Side-chain variation in a nanobody designed against a PqqD family chaperone

The surface covered by the nanobody consisted of several β-strands, their adjoining loops and one side of a helix. It belonged to a PqqD family chaperone of lasso peptide biosynthesis from Exiguobacterium. All structures and effects on binding described here were computed, and none was measured.

The target sequence was: MNDTMTINESTTVKQNPNMLTTPMDGEIVMMSIKHGKYYSIGKTGVAIWEEVGEGRTVQEIVSRLCERYEVDADVCKRDVIAFVEQMASKEIVLVR

The starting nanobody (VHH) sequence was: DVQLVESGGGLVQAGGSLRLSCAASGFTIRDYYTYWGRQAPGKGREWVSFISKGGGKDAYASSVKGRFTISRDNAKNTLYLQMNNLKPEDTALYYCAKMDEIGIPGDHDSWGQGTQVTVSS

Predicted complex (target, then binder):
Amino acid sequence: MNDTMTINESTTVKQNPNMLTTPMDGEIVMMSIKHGKYYSIGKTGVAIWEEVGEGRTVQEIVSRLCERYEVDADVCKRDVIAFVEQMASKEIVLVR
Amino acid sequence: DVQLVESGGGLVQAGGSLRLSCAASGFTIRDYYTYWGRQAPGKGREWVSFISKGGGKDAYASSVKGRFTISRDNAKNTLYLQMNNLKPEDTALYYCAKMDEIGIPGDHDSWGQGTQVTVSS
Repeated sequence: MNDTMTINESTTVKQNPNMLTTPMDGEIVMMSIKHGKYYSIGKTGVAIWEEVGEGRTVQEIVSRLCERYEVDADVCKRDVIAFVEQMASKEIVLVR
Repeated sequence: DVQLVESGGGLVQAGGSLRLSCAASGFTIRDYYTYWGRQAPGKGREWVSFISKGGGKDAYASSVKGRFTISRDNAKNTLYLQMNNLKPEDTALYYCAKMDEIGIPGDHDSWGQGTQVTVSS
């Protein structure tokens, strides 16, 4: 049995509905009620956060970002995976 | 190395005022969201107030709104908390922190050791 924590193209990602968020000058400030901790998402990460939505695979997120932006698909995929890994480790997003 | 050093705590009577300072080094305070938290004896950490990167927005916990004011001096790289009309329930260890930014590799919370505020009735 493999560890289900591995993030790849087929991983489904959704925003954790228990995160309280506030937009701030093109960024997002977030509070984890469970952990009592604050996080921010900088301008470059806001686009990824928005495409995560209520549930999308990493592949879908990358495809939608590539339609919106002039970015290299392999770089975009690498960046999305790294971003999702950080968010999942803090329970900011839920993965399956 | 990121360091945050709080000062200005002490013993004060209910209704009194204190001004806390948080001297930051190892990062430029203007470039981050920064905040004050507190921890009362036997309780978990409680958020108190934060201030935006540009200093144009701030927010407060409902328990302190109207009594506490967050501010900063970018030239001195220092965050402040003005506390007025203090109450015994404000007794806590007060600490300042640099907010963790997602998407920056290796970024994590940084917070100071805290300064004790004790409000007597």

Residues were numbered sequentially along each chain, not by an antibody scheme. Every mutation was made in the nanobody, and each design was compared with the parent sequence, meaning the best one up to that point.

The first design carried p.Asp100Glu in CDR3. The aspartate lay against target Tyr39, paired its backbone with Ser40 and formed a salt bridge with Lys90. Predicted affinity rose sharply, and this design became the parent sequence. Glutamate kept those interactions and also packed against Lys90, while binder Asp109 stopped packing against target Lys37. The extra methylene probably let the side chain reach further along the lysine.

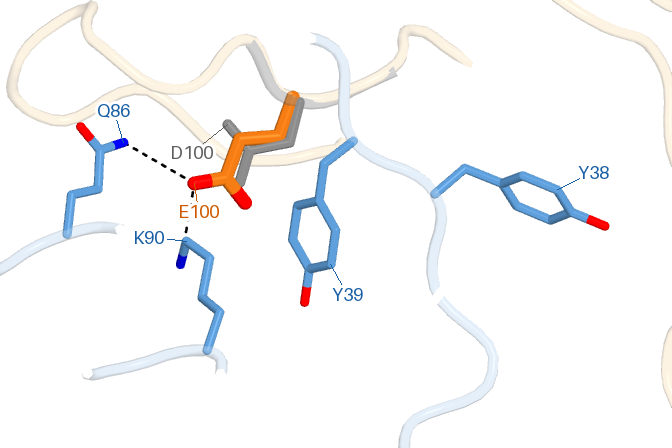
The p.Asp100Glu site is shown with the old side chain in gray, the new one in orange and target Tyr38, Tyr39, Gln86 and Lys90 in blue. Here and below, any dashes link polar atoms that lie close in one sampled model; the text goes by what most predictions agree on, which may be fewer bonds.

Further along CDR3, p.Ile102Tyr replaced an isoleucine that sat among target Tyr39, Ile41, Phe83, Gln86, Lys90 and Ile92 and shared a backbone hydrogen bond with Ser40. The mutation was predicted to be strongly deleterious. No reliable model of the complex emerged, possibly because this largely hydrophobic pocket could not hold a long ring with a polar tip.

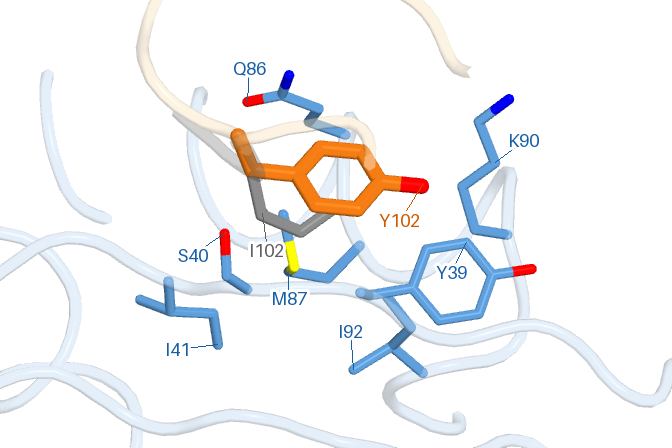
The p.Ile102Tyr site is shown among target Tyr39, Ile41, Gln86, Met87, Lys90 and Ile92.

The mutation p.Asp109Ile removed a CDR3 carboxylate that formed a salt bridge with target Lys37. It was predicted to diminish binding. Isoleucine found no stable contact with the target. Its branched bulk may have suited the site poorly, although this design alone could not separate shape from loss of charge.

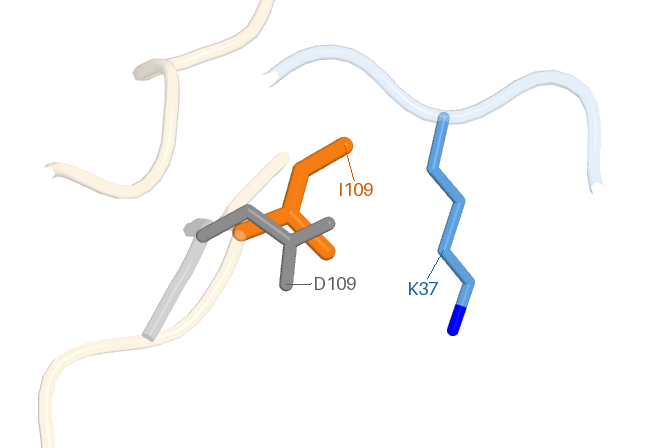
The p.Asp109Ile site is shown beside target Lys37.

In p.Glu101Leu, the CDR3 residue replaced had only grazed target Ser40, Gly42 and Gln86. Predicted affinity fell steeply. Leucine packed against Ser40 and Ile41, so the contacts, which looked more extensive, did not explain the result.

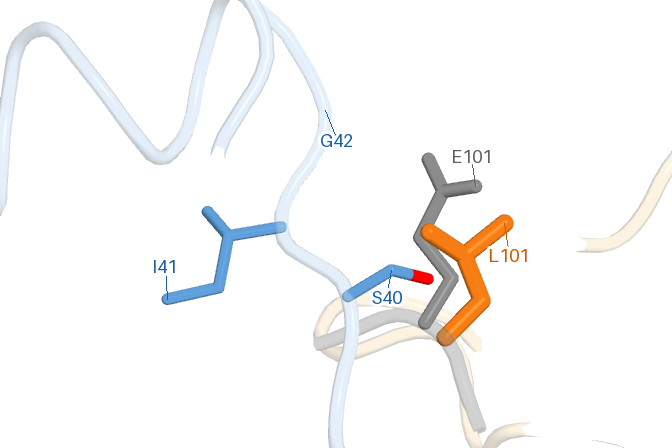
Target Ser40, Ile41 and Gly42 are drawn around p.Glu101Leu.

The next design, p.Ile102Trp, returned to the isoleucine lodged between target strand residues Tyr39 and Ile41 and the helix bearing Phe83. It was predicted to diminish binding greatly. As with tyrosine, the nanobody could not be placed with confidence. Tryptophan is amply hydrophobic, so the likelier constraint was the size and shape of the pocket.

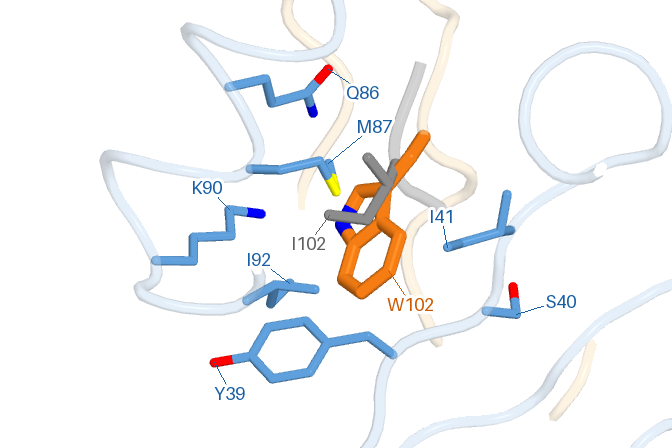
Target Tyr39, Ile41, Gln86, Met87, Lys90 and Ile92 are drawn around p.Ile102Trp.

With p.Glu100Met, an uncharged chain replaced the glutamate that packed against target Tyr39 and Lys90 and paired with the lysine's charge. The change was predicted to be neutral, and glutamate was retained. Methionine preserved the packing and the backbone bond to target Ser40 and also reached Gln86. Elsewhere, binder Ile104 gained a backbone hydrogen bond to Gln86, and binder Ile102 lost contact with Lys90. Length and packing thus seemed more important than charge at position 100, though the new contacts may have offset the missing salt bridge.

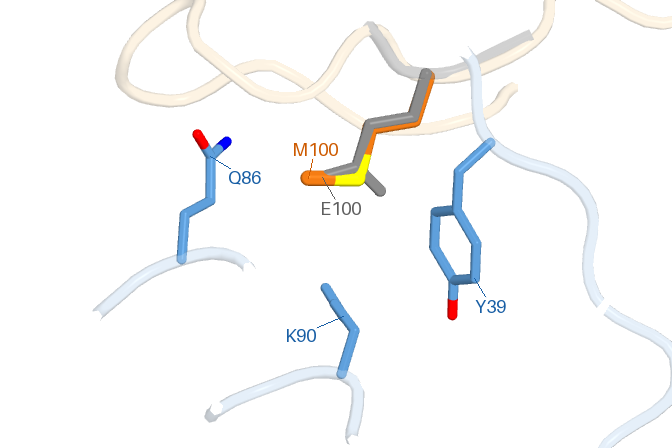
The p.Glu100Met site is shown with target Tyr39, Gln86 and Lys90.

Two CDR2 mutations, p.Phe50Ile and p.Lys53Arg, were then made together. The phenylalanine rested on target Met24 and Val29, and the lysine lay against Glu27 in a salt bridge. The pair was predicted to boost binding and entered the parent sequence. Isoleucine covered the same hydrophobic residues, arginine kept the salt bridge without the packing, and binder Ser52 gained a hydrogen bond to target Asp25. CDR2 may have settled more favorably on the strands, but neither mutation could be credited alone.

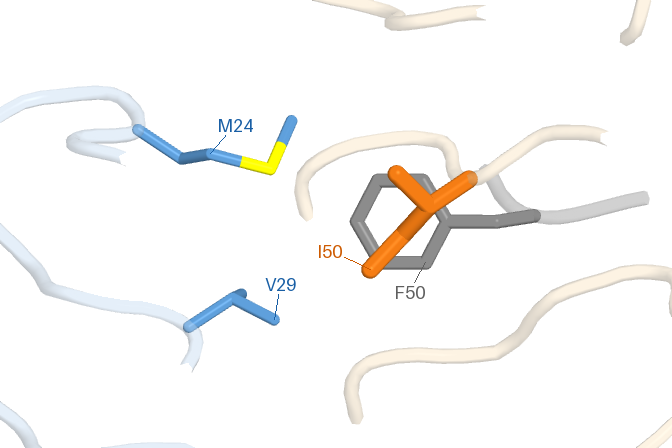
The p.Phe50Ile site is shown with target Met24 and Val29.

In CDR1, p.Tyr35Ser replaced a ring that leaned on target Tyr38. Predicted affinity fell. Serine scarcely reached Tyr38, and binder Met99 lost its packing against target Ser40. The short side chain presumably left uncovered an aromatic surface that the ring had buried.

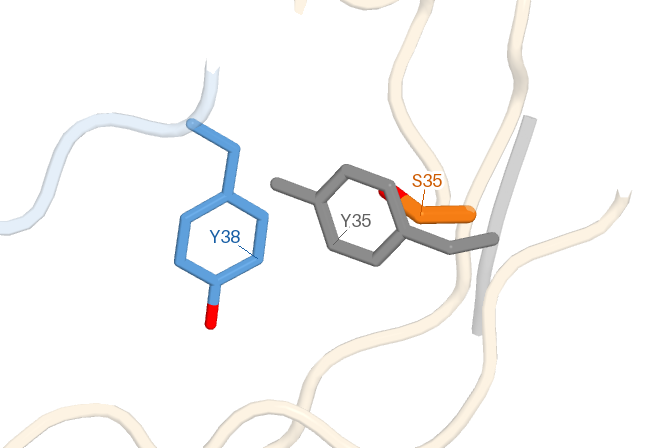
Target Tyr38 is drawn beside p.Tyr35Ser.

The mutation p.Gly103Arg added a side chain where the CDR3 backbone formed a hydrogen bond with target Gln86. It was predicted to be highly deleterious. No dependable binding geometry was obtained. Glycine permits close approach and unusual backbone angles, and the loop may have needed either to lie against the helix.

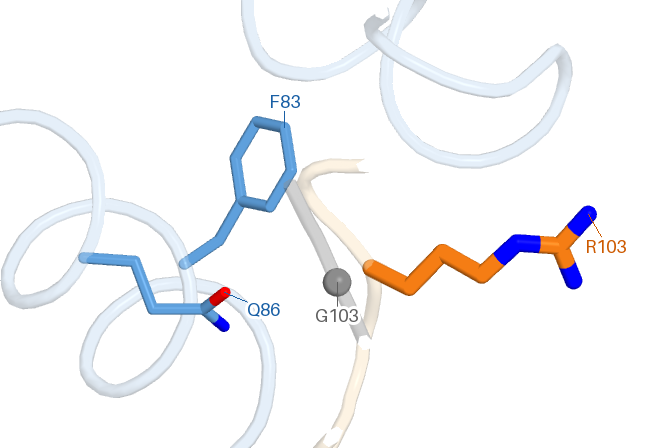
Target Phe83 and Gln86 are drawn beside p.Gly103Arg.

Back in CDR2, p.Ser52Thr added a methyl group to the serine that was hydrogen-bonded to target Asp25. Predicted affinity was essentially unchanged, and the parent sequence stood. Threonine gave up the hydrogen bond and touched target Met24 instead, apparently an even exchange.

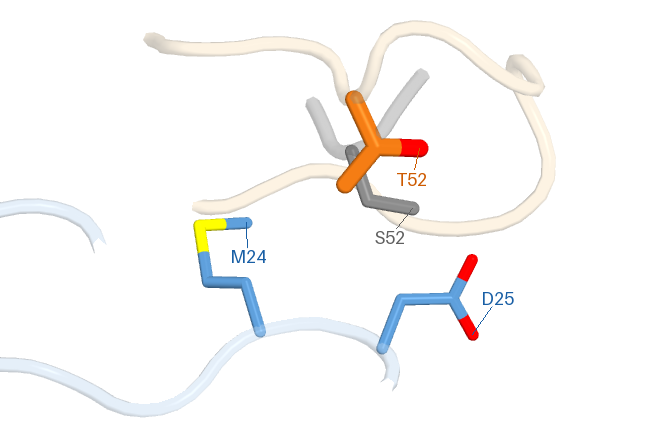
The p.Ser52Thr site is shown with target Met24 and Asp25.

The same partner of target Asp25 became long and positively charged in p.Ser52Arg. This too was predicted to be neutral and was not kept. Arginine packed against target Met24 without forming a salt bridge to Asp25, and binder Tyr33 lost its hydrogen bond to the Met24 backbone. Tolerance of such different residues suggested that the serine's bond was replaceable.

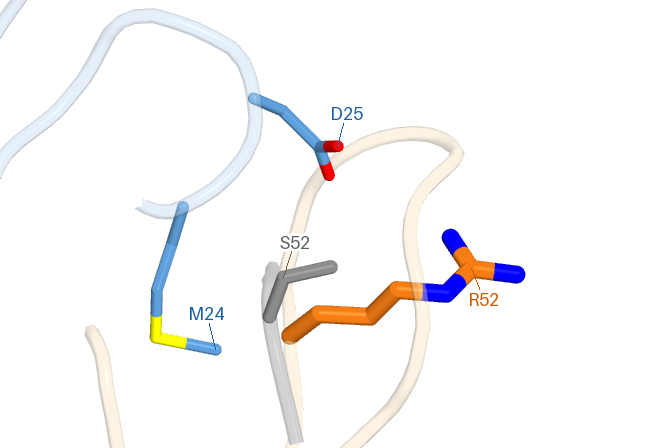
The p.Ser52Arg site is shown with target Met24 and Asp25.

Nearby, p.Gly56Glu altered a CDR2 glycine in marginal contact with target Asp25. Predicted binding held steady, and glycine stayed. The new carboxylate lay close to the like charge of Asp25, but solvent may have screened the repulsion at this edge of the interface.

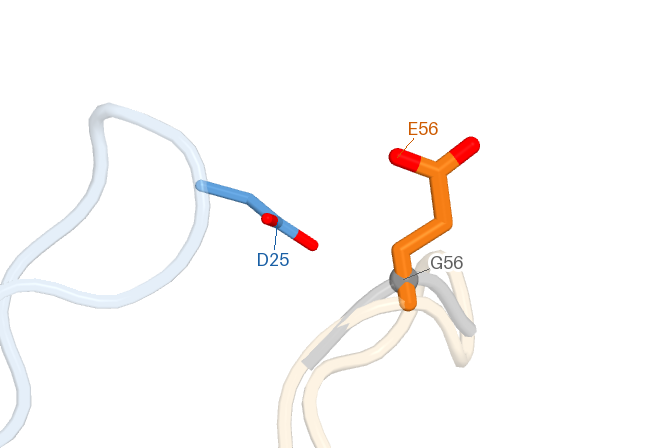
Target Asp25 is drawn beside p.Gly56Glu.

The mutation p.Asp109Ala shortened the CDR3 aspartate that paired with target Lys37. It was predicted to be neutral and was not carried forward. Alanine made no lasting contact with the target, and binder Ile50 lost its packing on target Met24. The salt bridge therefore appeared dispensable, which pointed to bulk or shape as the cause of the earlier isoleucine result.

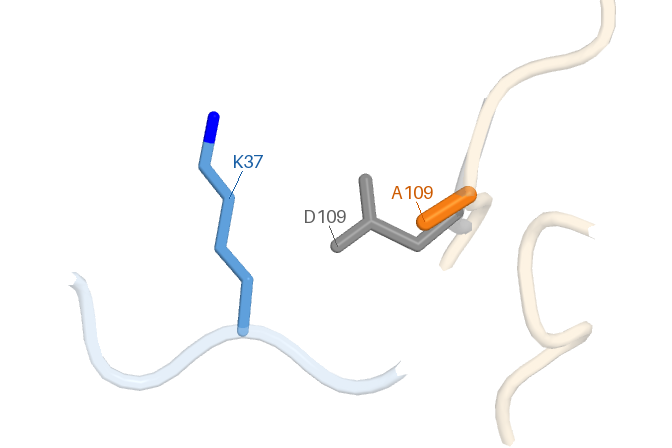
Target Lys37 is drawn beside p.Asp109Ala.

In CDR1, p.Tyr33Gln replaced a tyrosine that spread over target Met24, Glu27, Val29 and Ser40, with hydrogen bonds to Glu27 and the Met24 backbone. The change was predicted to diminish binding. Glutamine touched only Val29 and Ser40 and made neither hydrogen bond, although binder Arg53 now packed against Glu27. A flexible amide probably could not match a ring that both covered the surface and held a hydroxyl near polar partners.

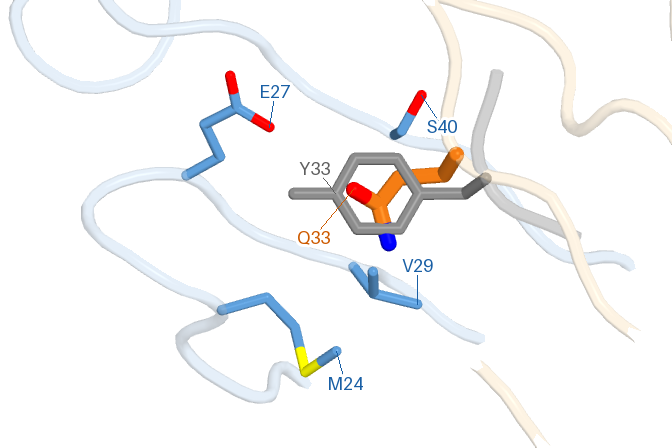
The p.Tyr33Gln site is shown among target Met24, Glu27, Val29 and Ser40.

An aromatic ring took the place of the salt bridge partner of target Lys37 in p.Asp109Tyr. Predicted affinity fell markedly. Tyrosine packed against target Lys37 and Tyr38, but binder Met99 lost contact with target Ser40. The ring may have gained its contacts by displacing the rest of CDR3.

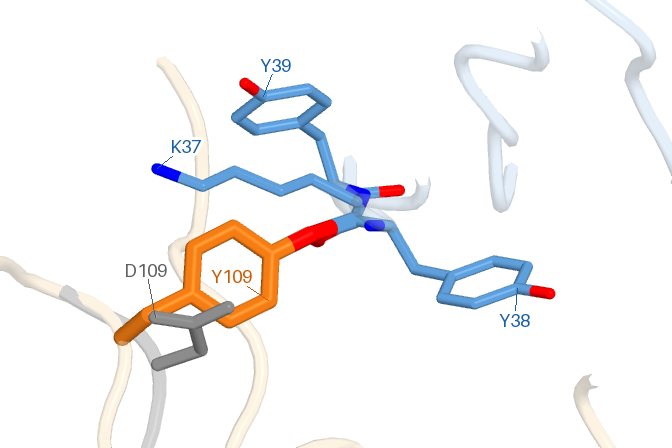
The p.Asp109Tyr site is shown with target Lys37, Tyr38 and Tyr39.

The CDR2 mutation p.Asp58Thr changed a residue that merely brushed target Met24. It had no appreciable effect on predicted affinity, and aspartate was retained. Threonine's contact with Met24 was similarly faint, consistent with a peripheral position.

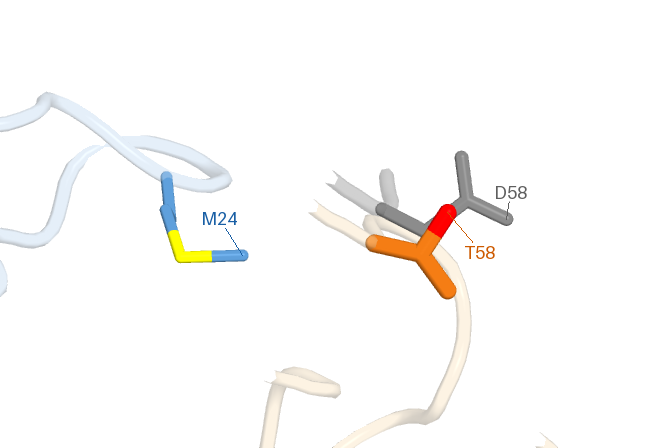
Target Met24 is drawn beside p.Asp58Thr.

With p.Tyr35Phe, the CDR1 ring resting on target Tyr38 lost its hydroxyl. The mutation was predicted to be beneficial and joined the parent sequence. Phenylalanine kept the packing against Tyr38. Taken with the serine variant, this implied that the ring was the useful part. The hydroxyl may have been costly to bury without a partner, though the contacts alone showed no difference.

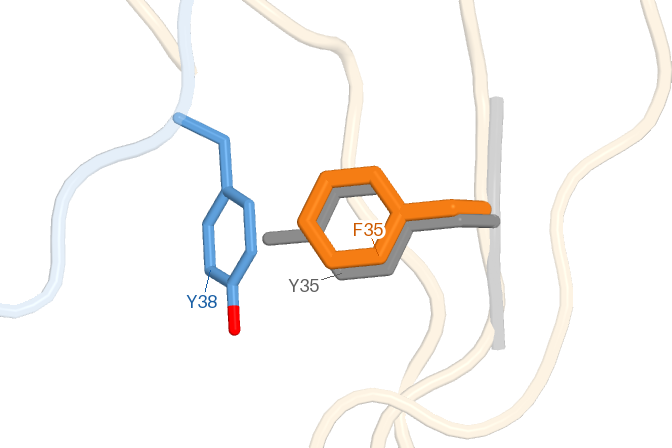
Target Tyr38 is drawn beside p.Tyr35Phe.

On this updated parent sequence, p.Asp109Tyr again replaced the aspartate paired with target Lys37. It was predicted to be strongly deleterious here as well. Tyrosine packed against target Lys37, Tyr38 and Tyr39 and formed hydrogen bonds to the backbone of both tyrosines, while binder Met99 lost its packing on Tyr39 and Ser40. The repeated disturbance of Met99 supported the inference that a large residue here unsettled CDR3, whatever contacts it made itself.

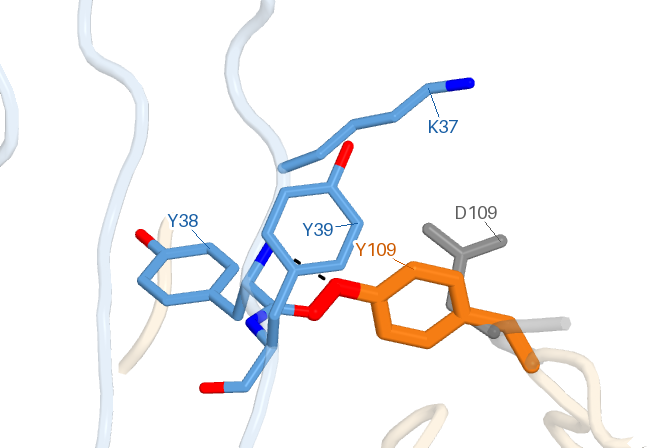
Target Lys37, Tyr38 and Tyr39 are drawn around p.Asp109Tyr.

The CDR3 mutations p.Met99Phe and p.Ile104Tyr were made in one design. The methionine lay across target Val29, Tyr38, Tyr39 and Ser40, whereas the isoleucine only skimmed Gln86. Together they were predicted to diminish binding. Each new residue kept the same partners. Binder Glu100 and Glu101 gained hydrogen bonds to target Tyr38 and Ser40, respectively, and binder Lys57 met target Asp25, but binder Ile50 lost target Val29. The added bulk may have shifted the interface, although the effect could not be assigned to either mutation.

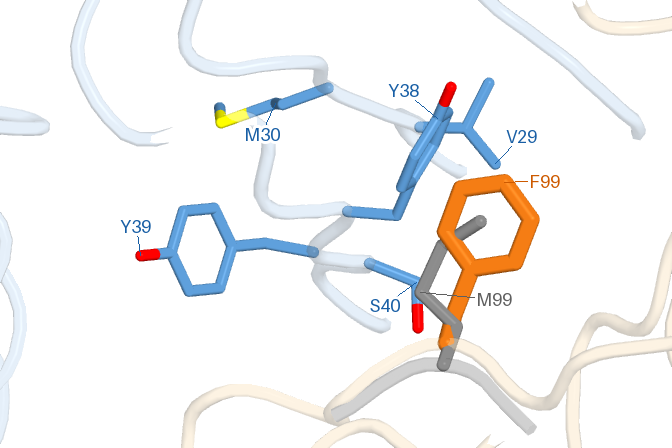
The p.Met99Phe site is shown among target Val29, Met30, Tyr38, Tyr39 and Ser40.

The best design overall combined p.Tyr35Phe, p.Phe50Ile, p.Lys53Arg and p.Asp100Glu. Its predicted binding was far better than that of the starting nanobody, and its interface was modelled with confidence.

Its sequence was: DVQLVESGGGLVQAGGSLRLSCAASGFTIRDYYTFWGRQAPGKGREWVSIISRGGGKDAYASSVKGRFTISRDNAKNTLYLQMNNLKPEDTALYYCAKMEEIGIPGDHDSWGQGTQVTVSS

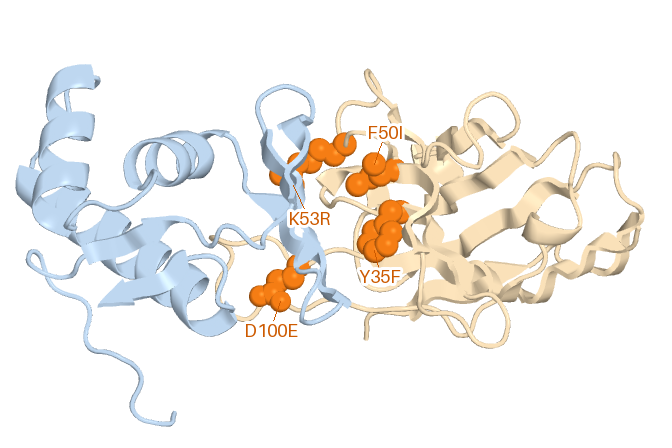
The whole final complex is shown with the target in pale blue, the binder in pale orange and the side chains that differ from the start as orange spheres.

The predictions favored a binder whose CDR3 paired its backbone with target Ser40 and fitted closely against the strand and helix. This meant isoleucine at binder position 102 for the hydrophobic pocket, glycine at 103 beside target Gln86, and a long side chain such as glutamate or methionine at 100 to reach along target Lys90, with binder Met99 left seated across the strands. In CDR1, they favored tyrosine at 33 for both packing and hydrogen bonding, and phenylalanine at 35, which joined framework Trp47 against target Tyr38. In CDR2, isoleucine at 50 and arginine at 53 were preferred as a pair, facing target Val29 and Glu27, while positions 52, 56 and 58 tolerated the changes tried. The predictions disfavored large aromatic residues at 102, arginine at 103, leucine at 101, loss of the ring at 33 or 35, and aromatic residues at 99 and 104 together. At 109 they favored a small residue, charged or not, over a bulky one.